# Side-chain swaps in a minibinder against RNA polymerase subunit sigma-24

An arginine near the C-terminal end of the target, RNA polymerase subunit sigma-24 from Actinomycetota, offered both a packing surface and hydrogen bonds to a 67-residue minibinder. The helical site around it combined aliphatic side chains with further charged ones. All structures and binding outcomes described here were computed rather than measured.

Target sequence: MRRVGKALDEPDEESLVRLVAKGDRAAFEELYQRTAPWLAVRLRRRCADEQIVAEVMQETYLAVWRAAGAFAGAAVGGTAVGWLWTIAARRLVDAFRRRAHHADPPLTAAPRTAAPAAEEEALAASTDGDVGDALRRLAPELRQVLQALVLDGLSVRETSVLLGVPEGTVKTRARRARIEMRRALT

Starting binder sequence: PPPTRPELARLIDAAPILTWLIDGDPEDGGDGGEGAITERQRRILERMLAHTDRRIARVTAWLIANA

Predicted starting complex, target first:
Amino acid sequence: MRRVGKALDEPDEESLVRLVAKGDRAAFEELYQRTAPWLAVRLRRRCADEQIVAEVMQETYLAVWRAAGAFAGAAVGGTAVGWLWTIAARRLVDAFRRRAHHADPPLTAAPRTAAPAAEEEALAASTDGDVGDALRRLAPELRQVLQALVLDGLSVRETSVLLGVPEGTVKTRARRARIEMRRALT
Amino acid sequence: PPPTRPELARLIDAAPILTWLIDGDPEDGGDGGEGAITERQRRILERMLAHTDRRIARVTAWLIANA
């Protein structure tokens, strides 16, 4: 007998965040167990330095613990997984900025060593029907900017640091992505 | 039947993309000039967004009723 209740008894990530907001440590551990592998994969696609990835992971889950109430009370149009990535992406940008202030350009003078292709396929898999198909047809650099600005909630400046391109380039790519998506969907 | 978790994530991701496509970018001077959204494009995208929003609302109501 399969437990329909088993599937319904397991809280989704949004429910786990609400419990975390109430101080539920078991919910926090469960959220970590469910989401950390996915988050690590996305971070590694953007950053080859495993020490930075580990720091960002730790900082992200500490920030989740502190800010779960903000998500639970105001979350509209977003998912817990999307929210986690937004926190992680901002922490990653901050880590890049800290490294840039310490000296010479690091070995990763352009933090674009992450391989974007797998992340782009994950984005397409998470987007419904015709919108997903249109995203898959965008040039990779346009899709990356759209993902960062629209799905990850990053500012133009944050996107510039994450992708290693000038802010003007982010703006130009966003405009082109918007035009191409409109044409593909209409 | 209720959507799977991946299906729900796809619906939720589609809505902000469609909204972004409809709203345009005020920093483009307001008219957008080249490639500005046409009335036909706006109607199509608004219908897609309305359909997506209705599915999200229906799934949300189901989740609340079964919480």

Each trial made one swap in the baseline, the best design up to that point.

## Helix 1 and the contacts around target R178 and R182

When W20F was introduced into the starting baseline, predicted binding was greatly weakened. In helix 1, W20 had rested against target L146, V150, A174, A177 and R178, with a backbone hydrogen bond to R178. The variant could not be placed reliably, suggesting that the smaller ring was a poor substitute for the broad indole.

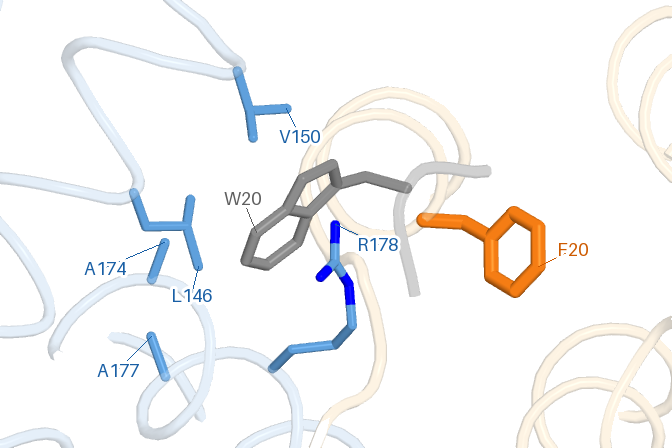
W20F laid onto the earlier pose, with the old side chain gray, the new one orange, and target L146, V150, A174, A177 and R178 blue. Only one of the repeated predictions is pictured each time, with dashes for its possible hydrogen bonds; the text follows the consensus of the predictions, so the two can differ.

Versus the baseline, Q41T was predicted to bind about equally well. Threonine kept this helix 2 position against target T186 and also reached R182 in a shifted pose. The added contact brought no evident benefit, and glutamine stayed.

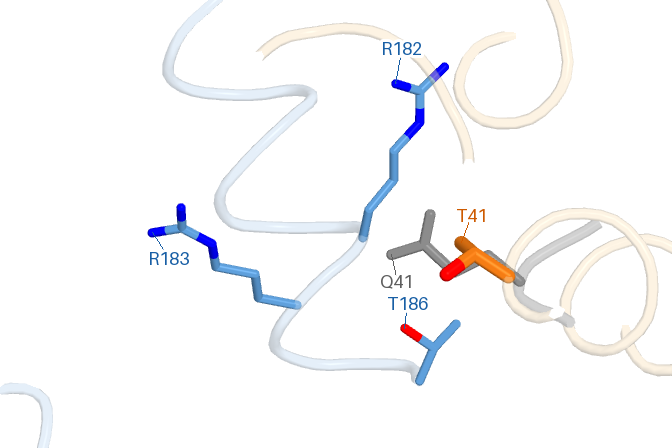
Q41T with target R182, R183 and T186.

For L21P, the computed verdict was a severely impaired binder. L21 in helix 1 had packed against target R178, M181 and R182 and made a backbone hydrogen bond to R182. No dependable pose emerged with proline, which probably both removed that packing and distorted the helix.

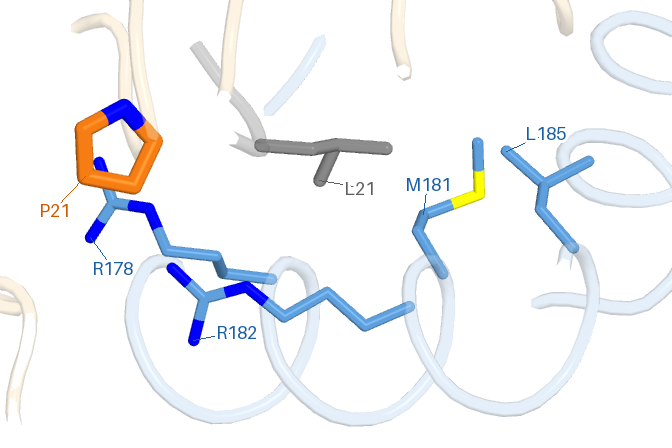
L21P laid onto the earlier pose, with target R178, M181, R182 and L185.

When L21F was introduced, modelled binding also fell sharply. The leucine contacts again gave way to an uncertain placement. Because phenylalanine is hydrophobic and compatible with a helix, the position appeared to depend on side-chain size and shape.

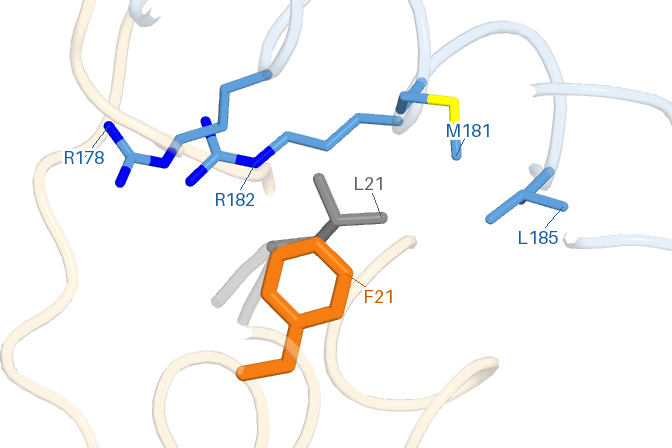
L21F laid onto the earlier pose, beside target R178, M181, R182 and L185.

Compared with the baseline, I37V was expected to bind similarly. The shorter loop side chain still lay against target R182, although binder W20 lost contact with target A177. Either branched residue seemed sufficient, and isoleucine was retained.

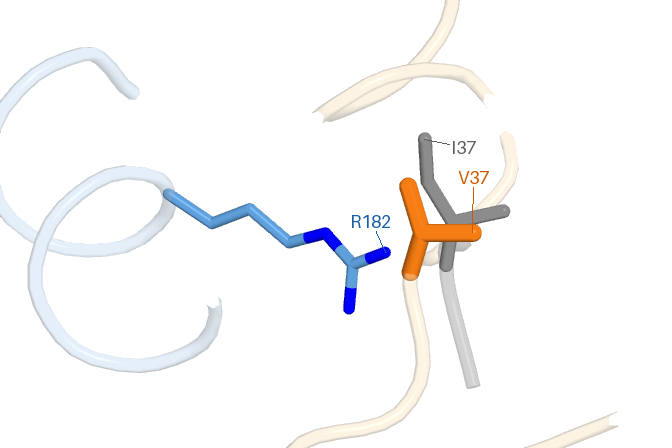
I37V beside target R182, with the old binder laid onto the new pose.

The prediction for R10A was an equivalent binder. The helix 1 arginine had leaned on target A125 and S126, whereas alanine only grazed L123 and D128. The arginine's packing therefore looked dispensable, though the swap was not adopted.

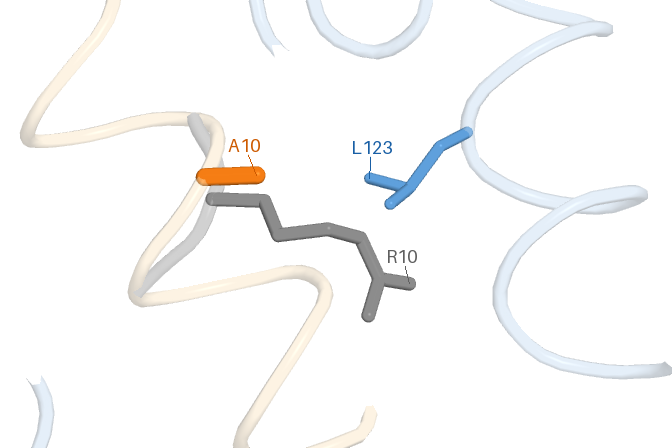
R10A near target L123, with the old binder laid onto the new pose.

## The binder loop and its flanking helices

When G24Y was placed in the loop, predicted binding dropped steeply. Glycine had only brushed target R178 and R182, and the tyrosine variant had no trustworthy bound arrangement. The loop may have lacked room for a ring or required a backbone conformation that favors glycine.

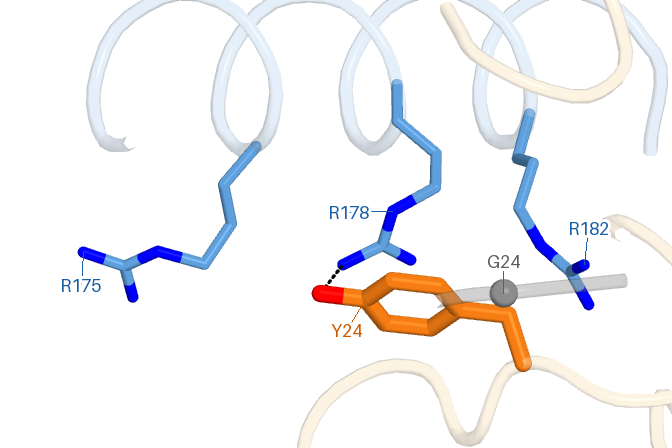
G24Y with target R175, R178 and R182.

Versus the baseline, D28L was predicted to bind better. This loop position exchanged a salt bridge with target R175 for packing against K171 and A174. As the pose shifted, binder D31 gained salt bridges with target R178 and R182, and binder E27 hydrogen-bonded to the backbone of target V156. Binder W20 lost its contact with target A177 and its backbone hydrogen bond to R178. The gain may have come from reseating the loop as much as from leucine itself. This variant became the baseline.

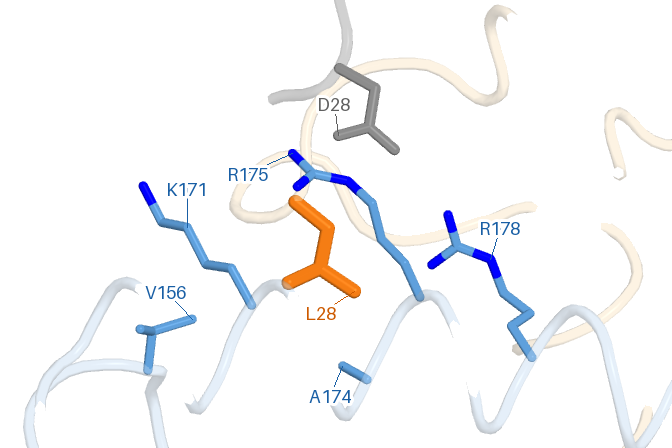
D28L with target V156, K171, A174, R175 and R178, the old binder laid onto the new pose.

For H51S, the modelled verdict was an equivalent binder. Neither side chain at this helix 2 position held a lasting contact with the target, consistent with the neutral result despite a shift in pose. Histidine was kept.

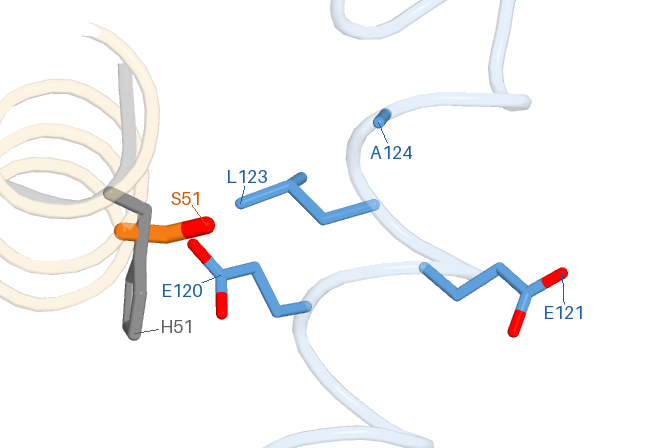
H51S with target E120, E121, L123 and A124.

When E27D was introduced, predicted binding was essentially unchanged. The loop glutamate had touched target S155 and V156 and hydrogen-bonded to the V156 backbone, while the shorter aspartate merely skimmed K171 in an altered pose. Those interactions apparently contributed little, and the baseline stood.

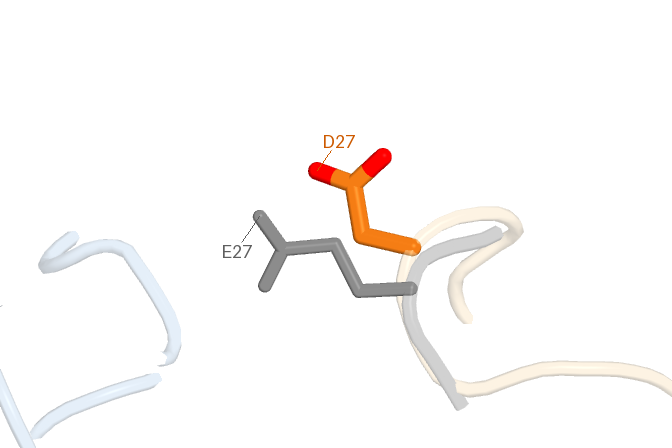
E27D with the old binder laid onto the new pose and no target residue close enough to draw.

Relative to the baseline, L21Y was computed to bind far worse. Leucine's fit against target R178, M181 and R182 was replaced by no credible pose. Together with the phenylalanine result, this suggested that the space suited a branched aliphatic group much better than an aromatic ring.

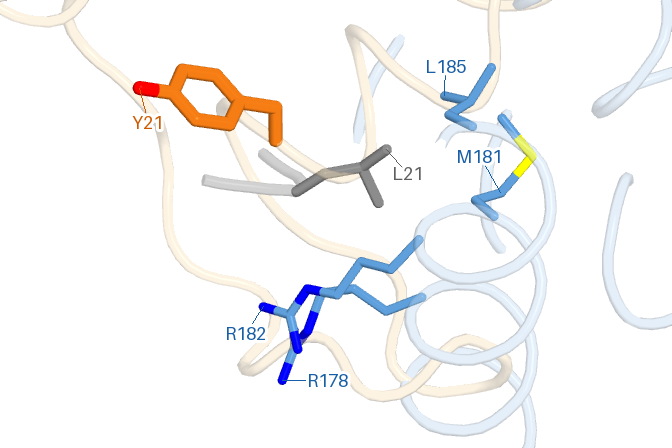
L21Y laid onto the earlier pose, with target R178, M181, R182 and L185.

## The target-facing side of helix 1

The prediction for L11V was an impaired binder. Leucine had packed against target D128, but valine made only glancing contact with S126. The pose moved, separating binder A14 from target D128 and bringing binder R10 against target A125 and S126. Valine's shorter reach or lower helix propensity could have been responsible, and leucine remained.

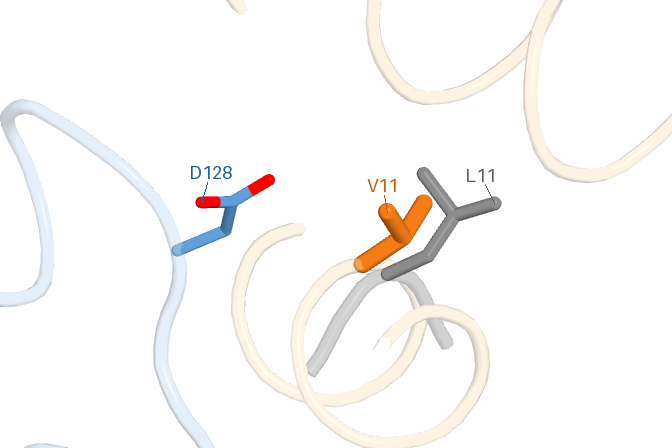
L11V near target D128, with the old binder laid onto the new pose.

When P16K was introduced, predicted binding improved. Proline had scarcely reached target V150 and L151, whereas lysine settled against L151 in a shifted pose. Its methylene chain plausibly covered that hydrophobic surface, and removing proline may also have steadied helix 1; the trial did not separate these effects. The swap joined D28L in the baseline.

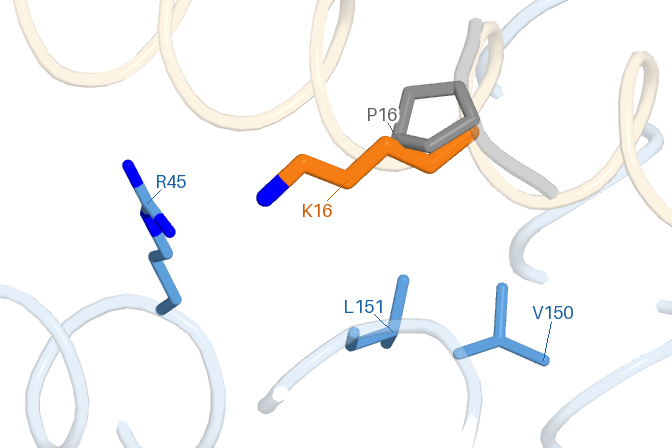
P16K with target R45, V150 and L151, the old binder laid onto the new pose.

Versus this baseline, W20F was predicted to bind far worse, as it had been in the starting design. This time a pose was obtained, in which phenylalanine still met target L146, V150 and R178 but no longer reached A174. Binder F20, L21 and I22 gained backbone hydrogen bonds to target R178, while binder D31 lost its salt bridge with target R182. The new bonds apparently could not offset the smaller ring and the lost charge pair.

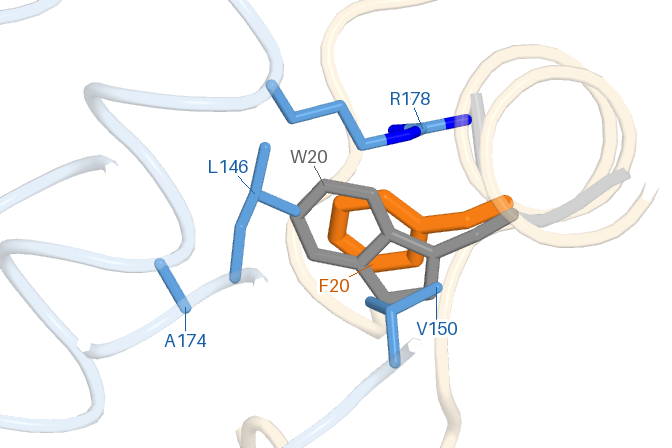
W20F with target L146, V150, A174 and R178, the old binder laid onto the new pose.

## The interface rim and the hydrophobic patch

For A36L, the computed verdict was a strongly impaired binder. The loop alanine had lightly touched target R182, and leucine found no stable contact. In the shifted pose, target R182 lost both its salt bridge with binder D31 and its backbone hydrogen bond with binder G35, although binder K16 gained a hydrogen bond to the backbone of target L151. The added bulk probably displaced the loop from the arginine.

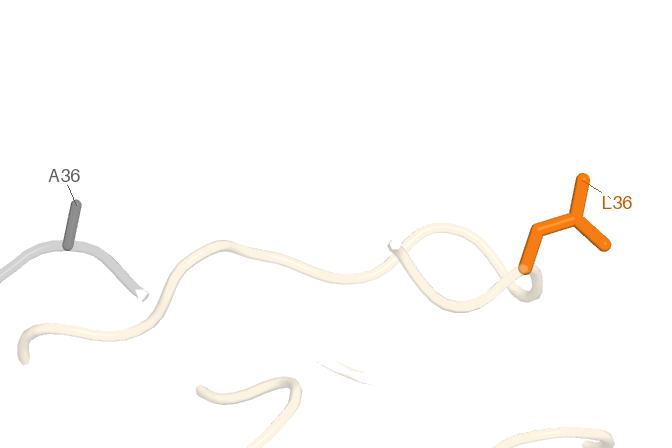
A36L with the old binder laid onto the new pose and no target residue near enough to show.

When L28K was introduced, modelled binding stayed about the same. Leucine had lain against target K171 and A174, with a backbone hydrogen bond to R175. Lysine made no persistent contact, while binder W20 regained target A177. The earlier benefit of D28L may thus have owed more to removing aspartate than to leucine's packing. Leucine was retained.

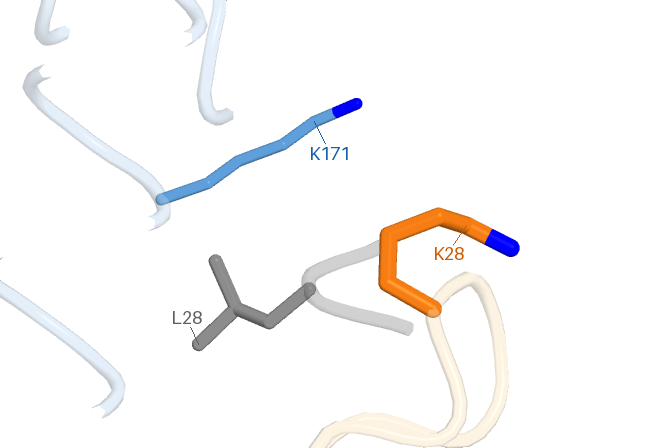
L28K near target K171, with the old binder laid onto the new pose.

Against the baseline, T52H was expected to bind equally well. Threonine in helix 2 had only grazed target T127, whereas histidine packed against and hydrogen-bonded to D128. Binder A14 lost its own contact with that aspartate, so the changes may have cancelled out. The swap was not carried forward.

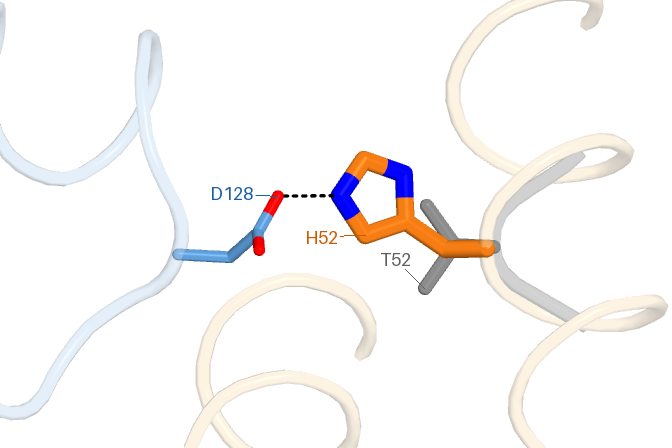
T52H beside target D128, with the old binder laid onto the new pose.

The prediction for I17W was a much poorer binder. I17 in helix 1 had nestled among target V131, L135, L146 and L151. Tryptophan kept these partners and added Q147 and V150, and binder E27 gained contact with target S155. The contacts alone did not explain the loss, although the shifted pose suggested that the indole was too bulky for the helix to seat as before.

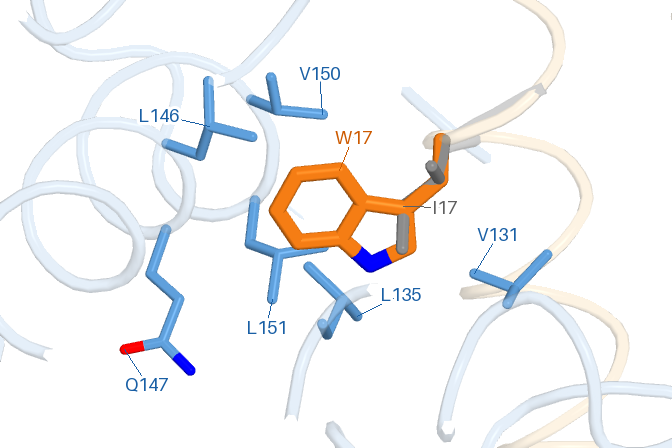
I17W with target V131, L135, L146, Q147, V150 and L151, the old binder laid onto the new pose.

## The whole interface

The best design carried P16K/D28L. Its interface was modelled with confidence, and it was predicted to bind far better than the starting design.

Final binder sequence: PPPTRPELARLIDAAKILTWLIDGDPELGGDGGEGAITERQRRILERMLAHTDRRIARVTAWLIANA

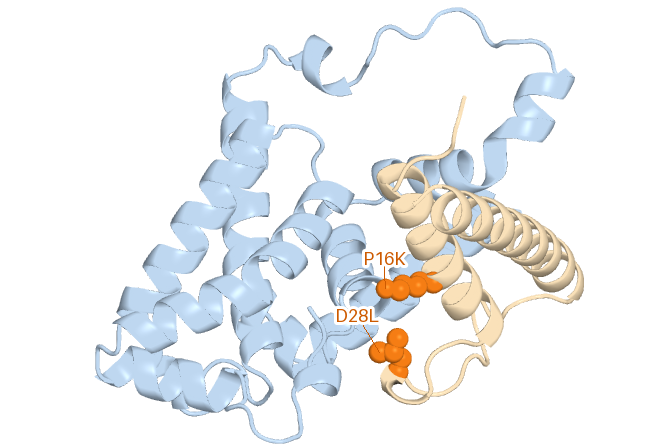
The final complex, with the target pale blue, the binder pale orange and the side chains changed by P16K/D28L as orange spheres.

The predictions favored a binder whose first helix closely fitted the target's aliphatic surface. This meant isoleucine at position 17 against target V131, L135, L146 and L151, tryptophan at 20 spanning target L146, V150, A174 and R178, and leucine at 21 against target R178, M181 and R182. On the same helix, leucine was preferred to valine at 11, and lysine to proline at 16.

In the binder loop, the favored designs kept G24 and A36 small and lacked aspartate at 28, where leucine and lysine served similarly. In the best design, D31 paired with target R178 and R182, and G35 made a backbone hydrogen bond to R182. Helix 2 covered target L185 and T186, with binder R55 forming a salt bridge to target D128.

Binder positions 10, 27, 37, 41, 51 and 52 each tolerated the one alternative tried. The predictions argued most strongly against shrinking the ring at 20, placing proline or an aromatic residue at 21, and adding bulk at 17, 24 or 36.